Nanobody mutations against a bacterial glycerate dehydrogenase, taken one variant at a time

The target is glycerate dehydrogenase from bacteria, possibly just one domain of it, and the binder is a nanobody.

Target sequence: MVSFEELLASSDIISIHSPLNDKTKNLITMREMKLMKSSAVIVNLGSGGIVNERDLATAVDEGIIAGAAVVVFEKEPLPSDHPYLVMNYPERILLTPHVGWASIQARSRLAGMIVENIKSIL

Starting nanobody: QVQLVESGGGLVQAGGSLRLSCAASGFTFSILRMAWYRQAPGKEREWVAAIITGSGTTRYADSVKGRFTISRDNAKNTVYLQMNSLKPEDTAVYYCNVMELDPDYISHFYWGQGTQVTVSA

The two are predicted to dock like this:
Amino acid sequence: MVSFEELLASSDIISIHSPLNDKTKNLITMREMKLMKSSAVIVNLGSGGIVNERDLATAVDEGIIAGAAVVVFEKEPLPSDHPYLVMNYPERILLTPHVGWASIQARSRLAGMIVENIKSIL
Amino acid sequence: QVQLVESGGGLVQAGGSLRLSCAASGFTFSILRMAWYRQAPGKEREWVAAIITGSGTTRYADSVKGRFTISRDNAKNTVYLQMNSLKPEDTAVYYCNVMELDPDYISHFYWGQGTQVTVSA
Repeated sequence: MVSFEELLASSDIISIHSPLNDKTKNLITMREMKLMKSSAVIVNLGSGGIVNERDLATAVDEGIIAGAAVVVFEKEPLPSDHPYLVMNYPERILLTPHVGWASIQARSRLAGMIVENIKSIL
Repeated sequence: QVQLVESGGGLVQAGGSLRLSCAASGFTFSILRMAWYRQAPGKEREWVAAIITGSGTTRYADSVKGRFTISRDNAKNTVYLQMNSLKPEDTAVYYCNVMELDPDYISHFYWGQGTQVTVSA
């Protein structure tokens, strides 16, 4: 059992699988990303809005964390000025498809494949 | 097949100018972004400039703002980097980068082979 802050600081990969609700909205913002290793990556398989999108784009661009993969967005279609689309280093955030993965096992397997792809790019 | 053909690199004295070009072809989906990056010996690759194809919005790294201009032609698939007032610190291999976004928001990134720019004192 580790605190949330201890989990953030010690992890190489943080994978999010939870739904959006009052407890998970903006669970990961710039504050949380600054606690993470600069080599760490975030994989959001849960819902748009759990990871603050503007903060994620900024953190990755500034090298606060190494990268991310996201399969979910707060809103679609993405506006042309969306933070992910106007980043300096957009290749550090992999935008992946709308996955209709129903099972925890399928989503976990996809997260592992996505993380390996991010590491091969970085 | 996706192809990126870079040209325009070379040797130039400080204060001089070069124009890089990158012709991109073979994409299945819309090109969202075209950009230039550079990598000096012993350093990490860094972003230099980008253009968003839909809006035409341009952005520049602070180190080149006011000296470099990114643009693209009417064909939409050729990007240029006009480099003026060159400094020895601009010496690097310059890479063209293209972001393709399919309708399902799968992002694909393509890199050119690089073109050497050398700025002598």

Everything below, structures and outcomes alike, comes from a structural model: these are likely effects, but nobody has verified them at the bench. Residues are numbered straight along each chain, not by an antibody scheme.

The first variant is R33H, in CDR1 of the nanobody. The predicted consequence of R33H is weakened binding, so the starting design remains the running best. In that design the R33 side chain hydrogen-bonds to the backbone of target N88 and lies against target P90. With histidine the model doesn't settle on a reliable placement, so there are no new contacts to read. A likely reason is that histidine is shorter than arginine and can't do both jobs from the same spot.

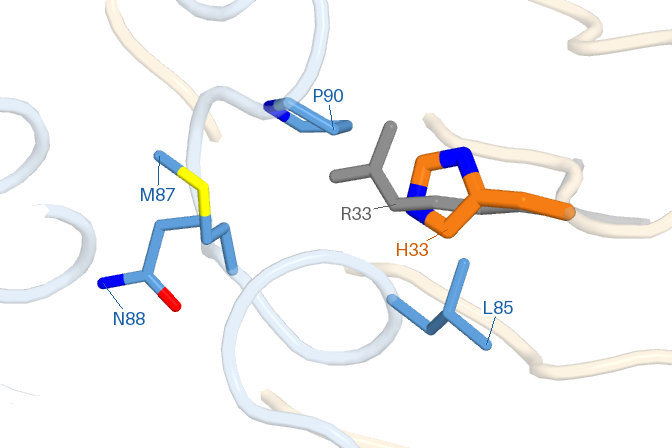
Close-up of R33H laid onto the earlier design's pose, with the old side chain in gray, the new one in orange and target residues L85, M87, N88 and P90 in blue. The close-ups each come from a single predicted structure, whose polar contacts are dashed; the description keeps to bonds found in a majority of the models.

Next is R59Y, in CDR2. The binding call for R59Y against the target is a predicted loss, and R59 stays. The arginine side chain makes two hydrogen bonds, one to the backbone of target V86 and one to target N88. The tyrosine has no dependable modelled position, so neither bond can be counted on. Tyrosine is polar at its tip, but it has only a single hydroxyl where arginine has several nitrogens, which probably makes it a poor stand-in here.

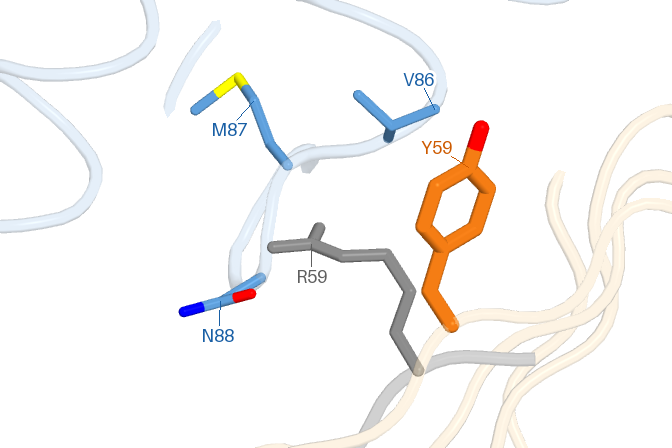
Close-up of R59Y, with target residues V86, M87 and N88.

The third variant is M99P, in CDR3. Against the target, M99P makes for a worse binder by prediction, and the running best doesn't change. M99 rests its flexible, greasy side chain on target P90. The model can't place the proline replacement with any confidence. Proline is smaller and also stiffens the backbone, so it plausibly costs both the contact and some of the loop's freedom to adopt its shape.

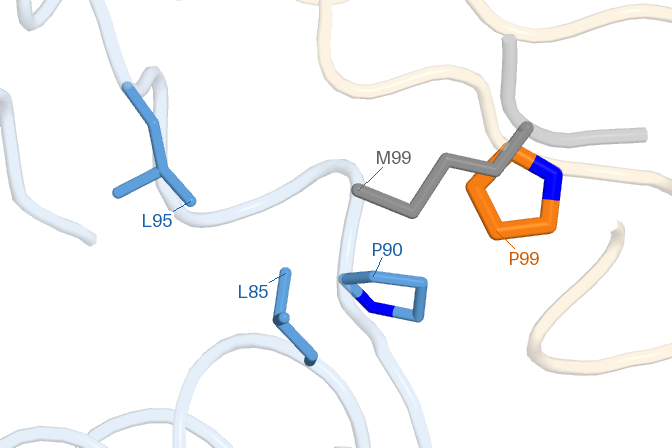
Close-up of M99P, with target residues L85, P90 and L95.

Back in CDR1, the next variant is L32M. The L32M mutant should bind the target more avidly than the running best, according to the model, so it becomes the new running best. The contacts don't explain this. L32 sits snugly against target L85, while M32 only grazes that same leucine. Both side chains are hydrophobic, so the character of the spot is kept, but where the gain comes from is not visible at the interface.

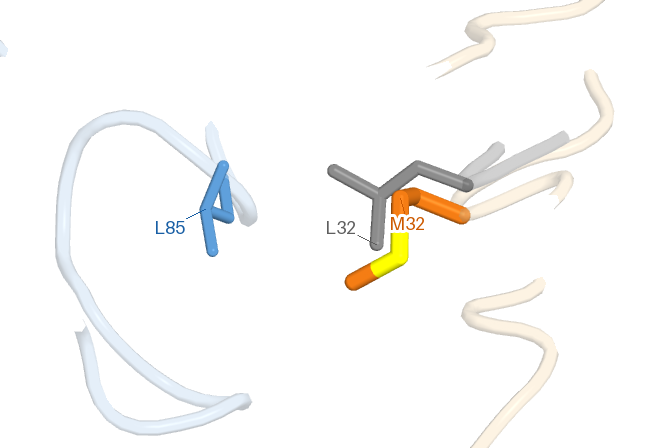
Close-up of L32M, with target residue L85.

Now S107N, in CDR3, tried on top of M32. The consequence of S107N is, by prediction, preserved binding, so it isn't carried forward. S107 pairs backbone to backbone with target L95, and its side chain also hydrogen-bonds to the L95 backbone and touches that residue. N107 no longer shows the backbone pairing, but its side chain hydrogen-bonds to the backbones of both target I93 and L95 and still lies against L95. Nearby, M99 picks up a contact with target L85. The longer amide side chain probably makes up for the lost pairing, leaving things about even.

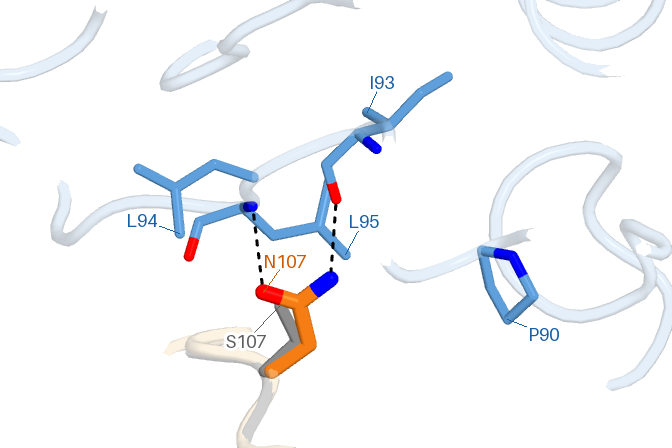
Close-up of S107N, with target residues P90, I93, L94 and L95.

F109L comes next, also in CDR3. The binding call for F109L against the target is a large predicted loss, and F109 stays. The phenylalanine covers target P90 and E91. Leucine is hydrophobic too, yet the model finds no trustworthy position for it. This suggests that greasiness alone isn't enough here, and that the size and flat aromatic face of phenylalanine matter.

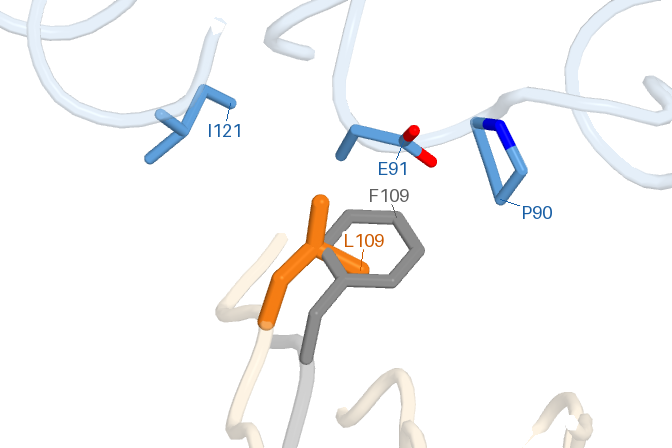
Close-up of F109L, with target residues P90, E91 and I121.

L101I is a subtle change in CDR3, swapping one hydrophobic side chain for another of the same size but different branching. Against the target, L101I is predicted to make for a worse binder, so L101 is kept. Before and after, residue 101 has only marginal contact with target L85 and L95. The contact list therefore doesn't account for the drop; the different shape of isoleucine may simply suit this part of the loop less well.

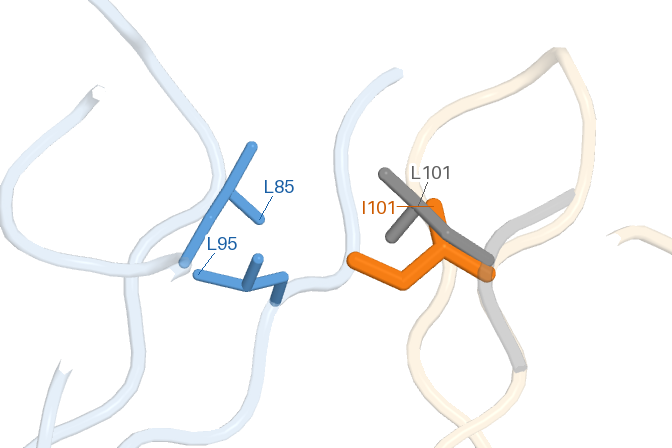
Close-up of L101I, with target residues L85 and L95.

The next variant returns to position 33 in CDR1 with R33K. The R33K mutant should bind the target far less avidly than the running best, in the model's view, and is dropped. The arginine's hydrogen bond to the N88 backbone and its contact with P90 are both at stake, and the lysine isn't placed reliably. Lysine keeps the positive charge, so charge can't be all that matters. Arginine's broader head, with more than one nitrogen to bond through, is the more likely key.

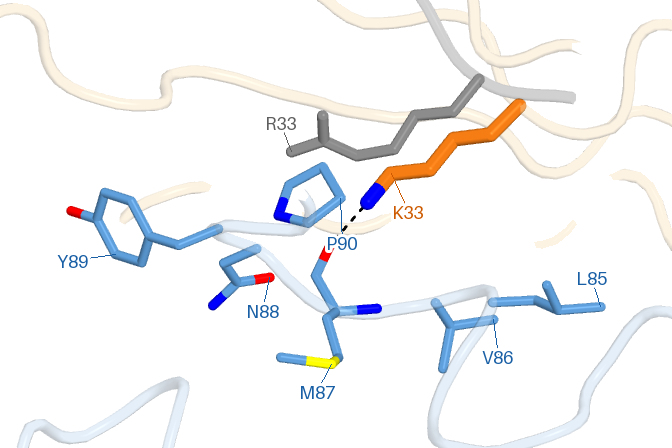
Close-up of R33K, with target residues L85, V86, M87, N88, Y89 and P90.

F109G strips the side chain from position 109 altogether. The expected consequence of F109G is severely weakened binding, and F109 stays once more. Glycine has nothing to lay over target P90 and E91, and the model offers no confident arrangement for it. Together with F109L, this fits the idea that the aromatic ring itself is needed: neither a smaller hydrophobic group nor an empty space replaces it.

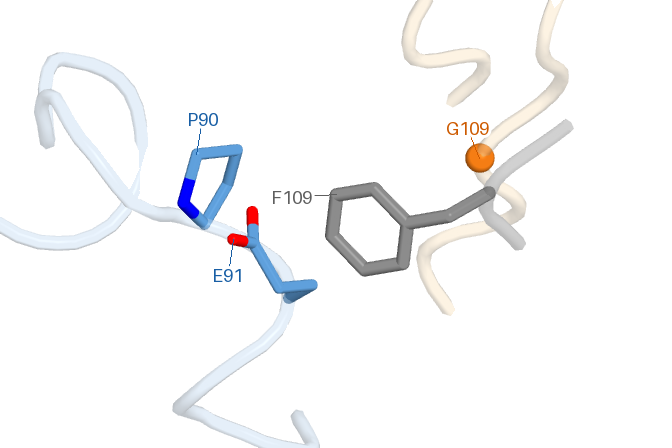
Close-up of F109G, with target residues P90 and E91.

D102T is in CDR3, at a position with no lasting contact to the target. The binding call for D102T against the target is nonetheless a predicted gain, and T102 joins M32 in the running best. The threonine doesn't make a steady contact either, so the interface gives no direct explanation. The mutation does remove a negative charge and leaves a small polar side chain, which may suit the loop or its surroundings better, but that is only a guess.

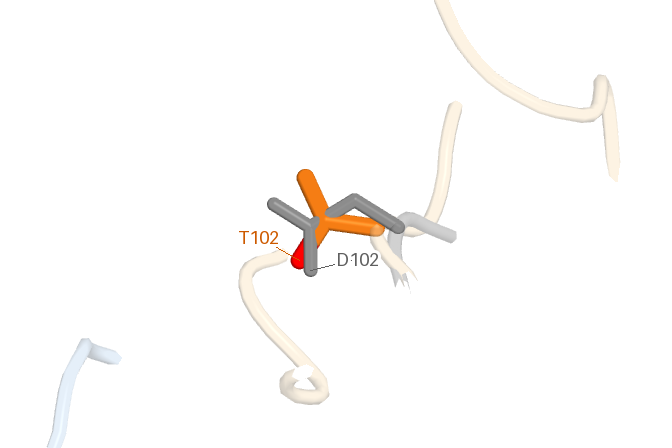
Close-up of D102T, with no target residue close enough to be drawn.

The next variant is a pair, I52K + S107Q, with one mutation in CDR2 and one in CDR3. Against the target, I52K + S107Q makes for a much worse binder by prediction, and neither mutation is kept. I52 only brushes target L85, while K52 gains a hydrogen bond to the backbone of target S80. Q107 still lies against target L95 but loses both hydrogen bonds that S107 makes there. Elsewhere, Y105 lets go of target F73 and I106 of target P97. The new bond at S80 evidently doesn't offset those losses, though the pair can't show how much blame each mutation deserves.

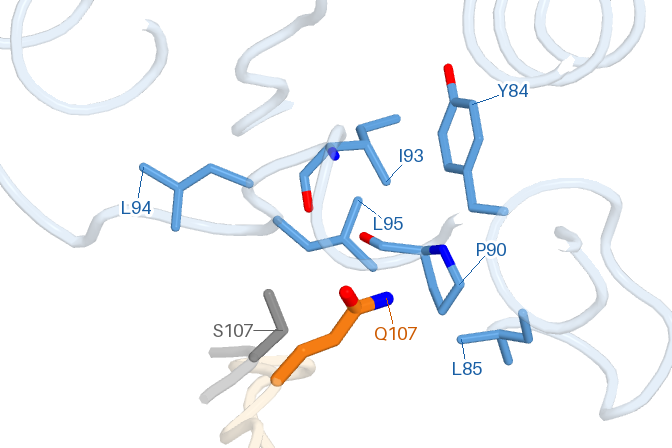
Close-up of S107Q from the paired variant, with target residues Y84, L85, P90, I93, L94 and L95.

T57S is a small trim in CDR2. The T57S mutant should bind the target just as the running best does, by the model's estimate, and T57 is retained. Neither side chain has a steady contact with the target. Serine keeps threonine's hydroxyl and loses only a methyl group, so a neutral result is unsurprising.

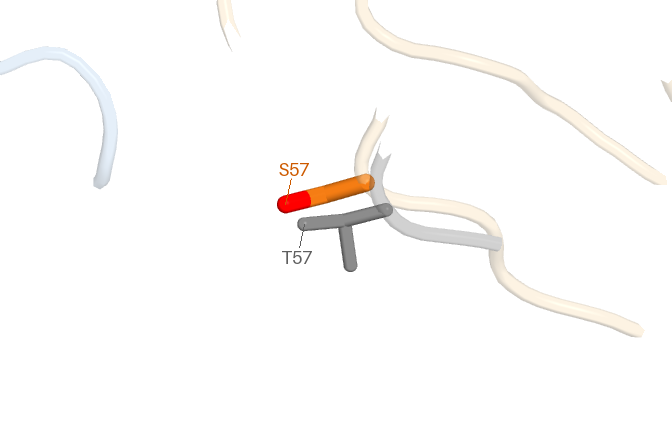
Close-up of T57S, with no target residue close enough to be drawn.

S107N now gets a second try, this time in a background that carries T102 as well as M32. The predicted consequence of S107N here is strengthened binding, and N107 enters the running best. The exchange of contacts is the same as before: the backbone pairing with target L95 goes, and side-chain hydrogen bonds to the backbones of I93 and L95 come in, with the contact on L95 kept. What differs is the background, so T102 may help N107 pay off, but the contacts don't show how.

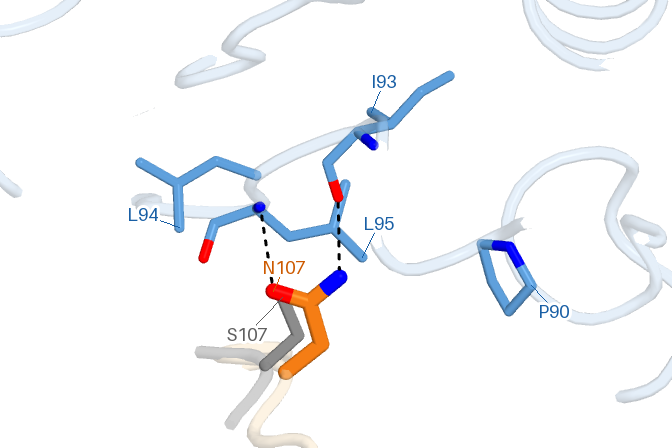
Close-up of S107N in the newer background, with target residues P90, I93, L94 and L95.

T53I is another CDR2 mutation at a position away from the target. The binding call for T53I against the target is no change, as far as the model can tell, so T53 stays for now. Neither threonine nor isoleucine has a steady target contact. Replacing a polar side chain with a greasy one appears to be tolerated there, without buying anything by itself.

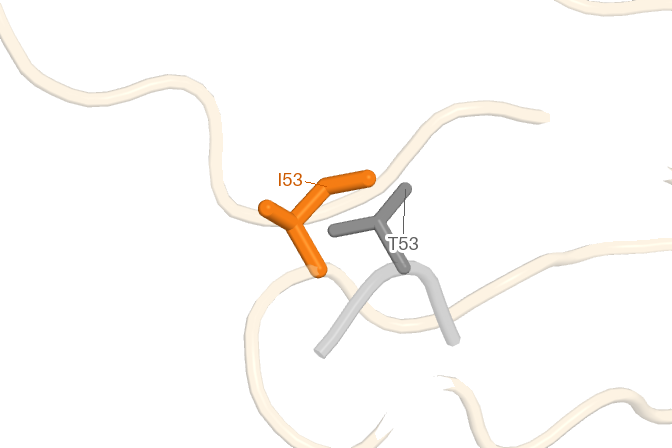
Close-up of T53I, with no target residue close enough to be drawn.

The next variant combines M32F + T53I. Against the target, M32F + T53I makes for a better binder in prediction, and both mutations go into the running best. M32 has no steady contact in the current background, whereas F32 settles against target L85. I53 still touches nothing on the target. Since T53I alone was neutral in this same background, the gain more likely comes from F32, whose large aromatic ring suits a leucine surface. M32F was never tested alone, however, so a joint effect remains possible.

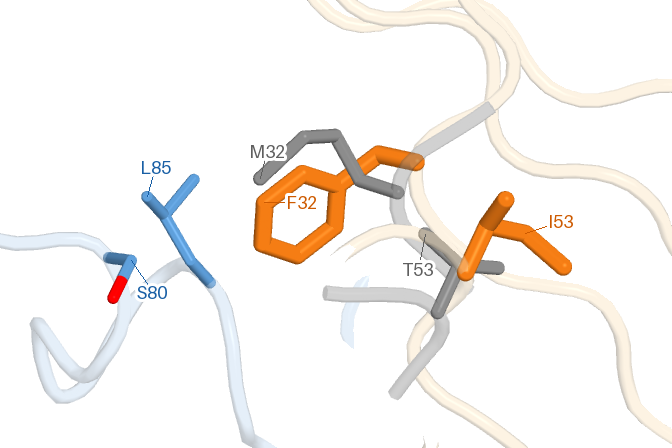
Close-up of M32F + T53I, with target residues S80 and L85.

L101R goes back to position 101 in CDR3. The L101R mutant should bind the target far less avidly than the running best, the model predicts, and L101 stays. In this background L101 sits firmly against target L85, but R101 merely skims it. The damage spreads: F32 loses its own contact with L85, and Y105 loses target F73 and P77. A long, charged side chain is probably a poor fit for a greasy patch that F32 also uses.

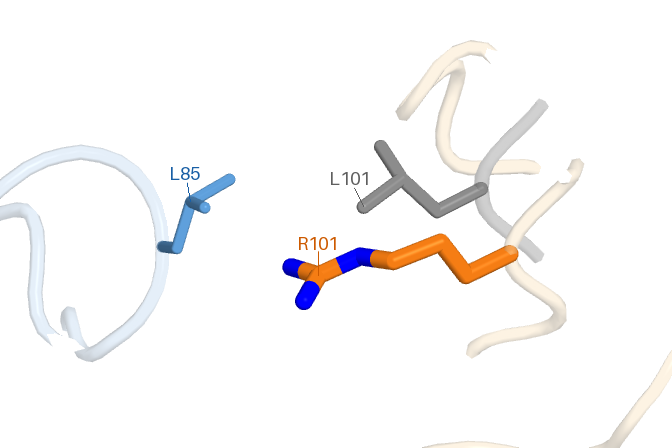
Close-up of L101R, with target residue L85.

D104S removes a negative charge further along CDR3. The consequence of D104S is, by prediction, preserved binding, and D104 is left in place. Both aspartate and serine have only a glancing contact with target P97 and H98. With so little contact at stake, it makes sense that neither the charge nor the slightly larger side chain seems to matter much.

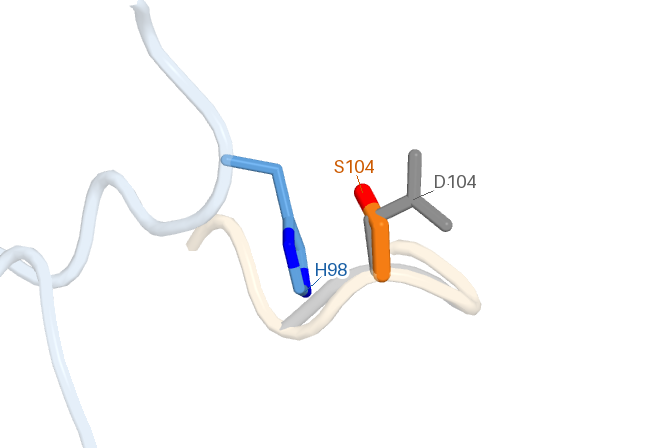
Close-up of D104S, with target residue H98.

The last variant is L101D. The binding call for L101D against the target is a large predicted loss, so L101 survives again. D101 gives up the greasy contact with target L85 and forms a hydrogen bond to target H98 instead. The whole pose shifts as well: R33 swaps its N88 backbone bond for one to the L85 backbone and leaves P90, while Y37 trades its N88 backbone bond for one to M87. One new polar bond apparently can't pay for losing a hydrophobic anchor and rearranging its neighbors.

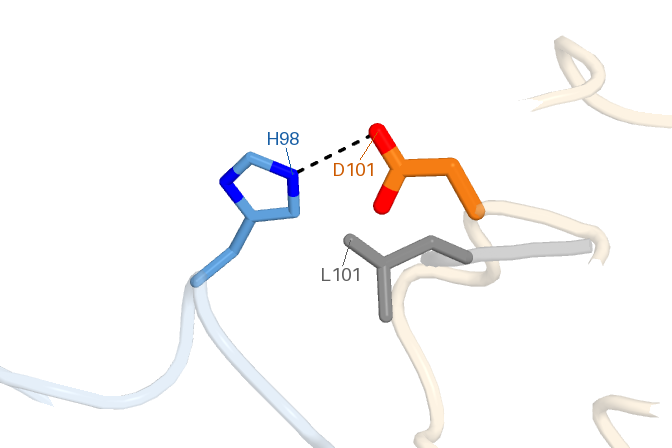
Close-up of L101D, with the old binder laid onto the new pose and target residue H98.

The overall best is therefore the M32F + T53I variant, which differs from the starting nanobody by L32F, T53I, D102T and S107N. It is predicted to bind far better than the start, and its modelled interface is a confident one.

Final nanobody: QVQLVESGGGLVQAGGSLRLSCAASGFTFSIFRMAWYRQAPGKEREWVAAIIIGSGTTRYADSVKGRFTISRDNAKNTVYLQMNSLKPEDTAVYYCNVMELTPDYINHFYWGQGTQVTVSA

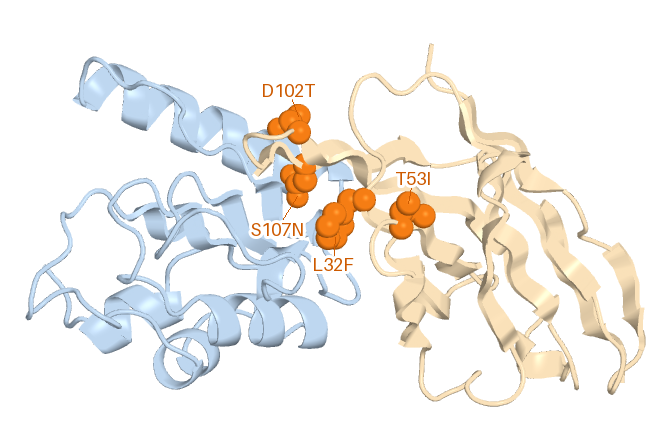
The whole final complex, with the target in pale blue, the binder in pale orange and the side chains that differ from the start as orange spheres.

So what does this target want from a binder? The predictions favor arginine at positions 33 and 59, where the side chains hydrogen-bond to the target around V86 and N88. Histidine and lysine both fail at 33, and tyrosine fails at 59, so neither a positive charge nor a polar tip looks sufficient. They also favor phenylalanine at 109, over target P90 and E91, since both leucine and glycine cost a great deal.

Around target L85, the model prefers hydrophobic side chains. Leucine is the best residue tried at 101: isoleucine is worse, and charged arginine or aspartate is much worse. At 32, phenylalanine looks like a good choice, with the caveat that it arrived together with T53I. M99, on target P90, is better left alone than turned into proline.

At 107, a side chain that can hydrogen-bond to the backbone of the target's I93 to L95 strand seems useful. Asparagine does this, but its benefit appeared only once T102 was present. Glutamine kept only the contact with L95 and came with a heavy loss, though I52K was changed at the same time.

Positions 53, 57 and 104 look tolerant of the changes tried, while D102T is a reminder that a residue without steady contact can still matter. The things to avoid, on these predictions, are charge against the L85 patch, shrinking the ring at 109, and counting on one new hydrogen bond to make up for a lost hydrophobic anchor.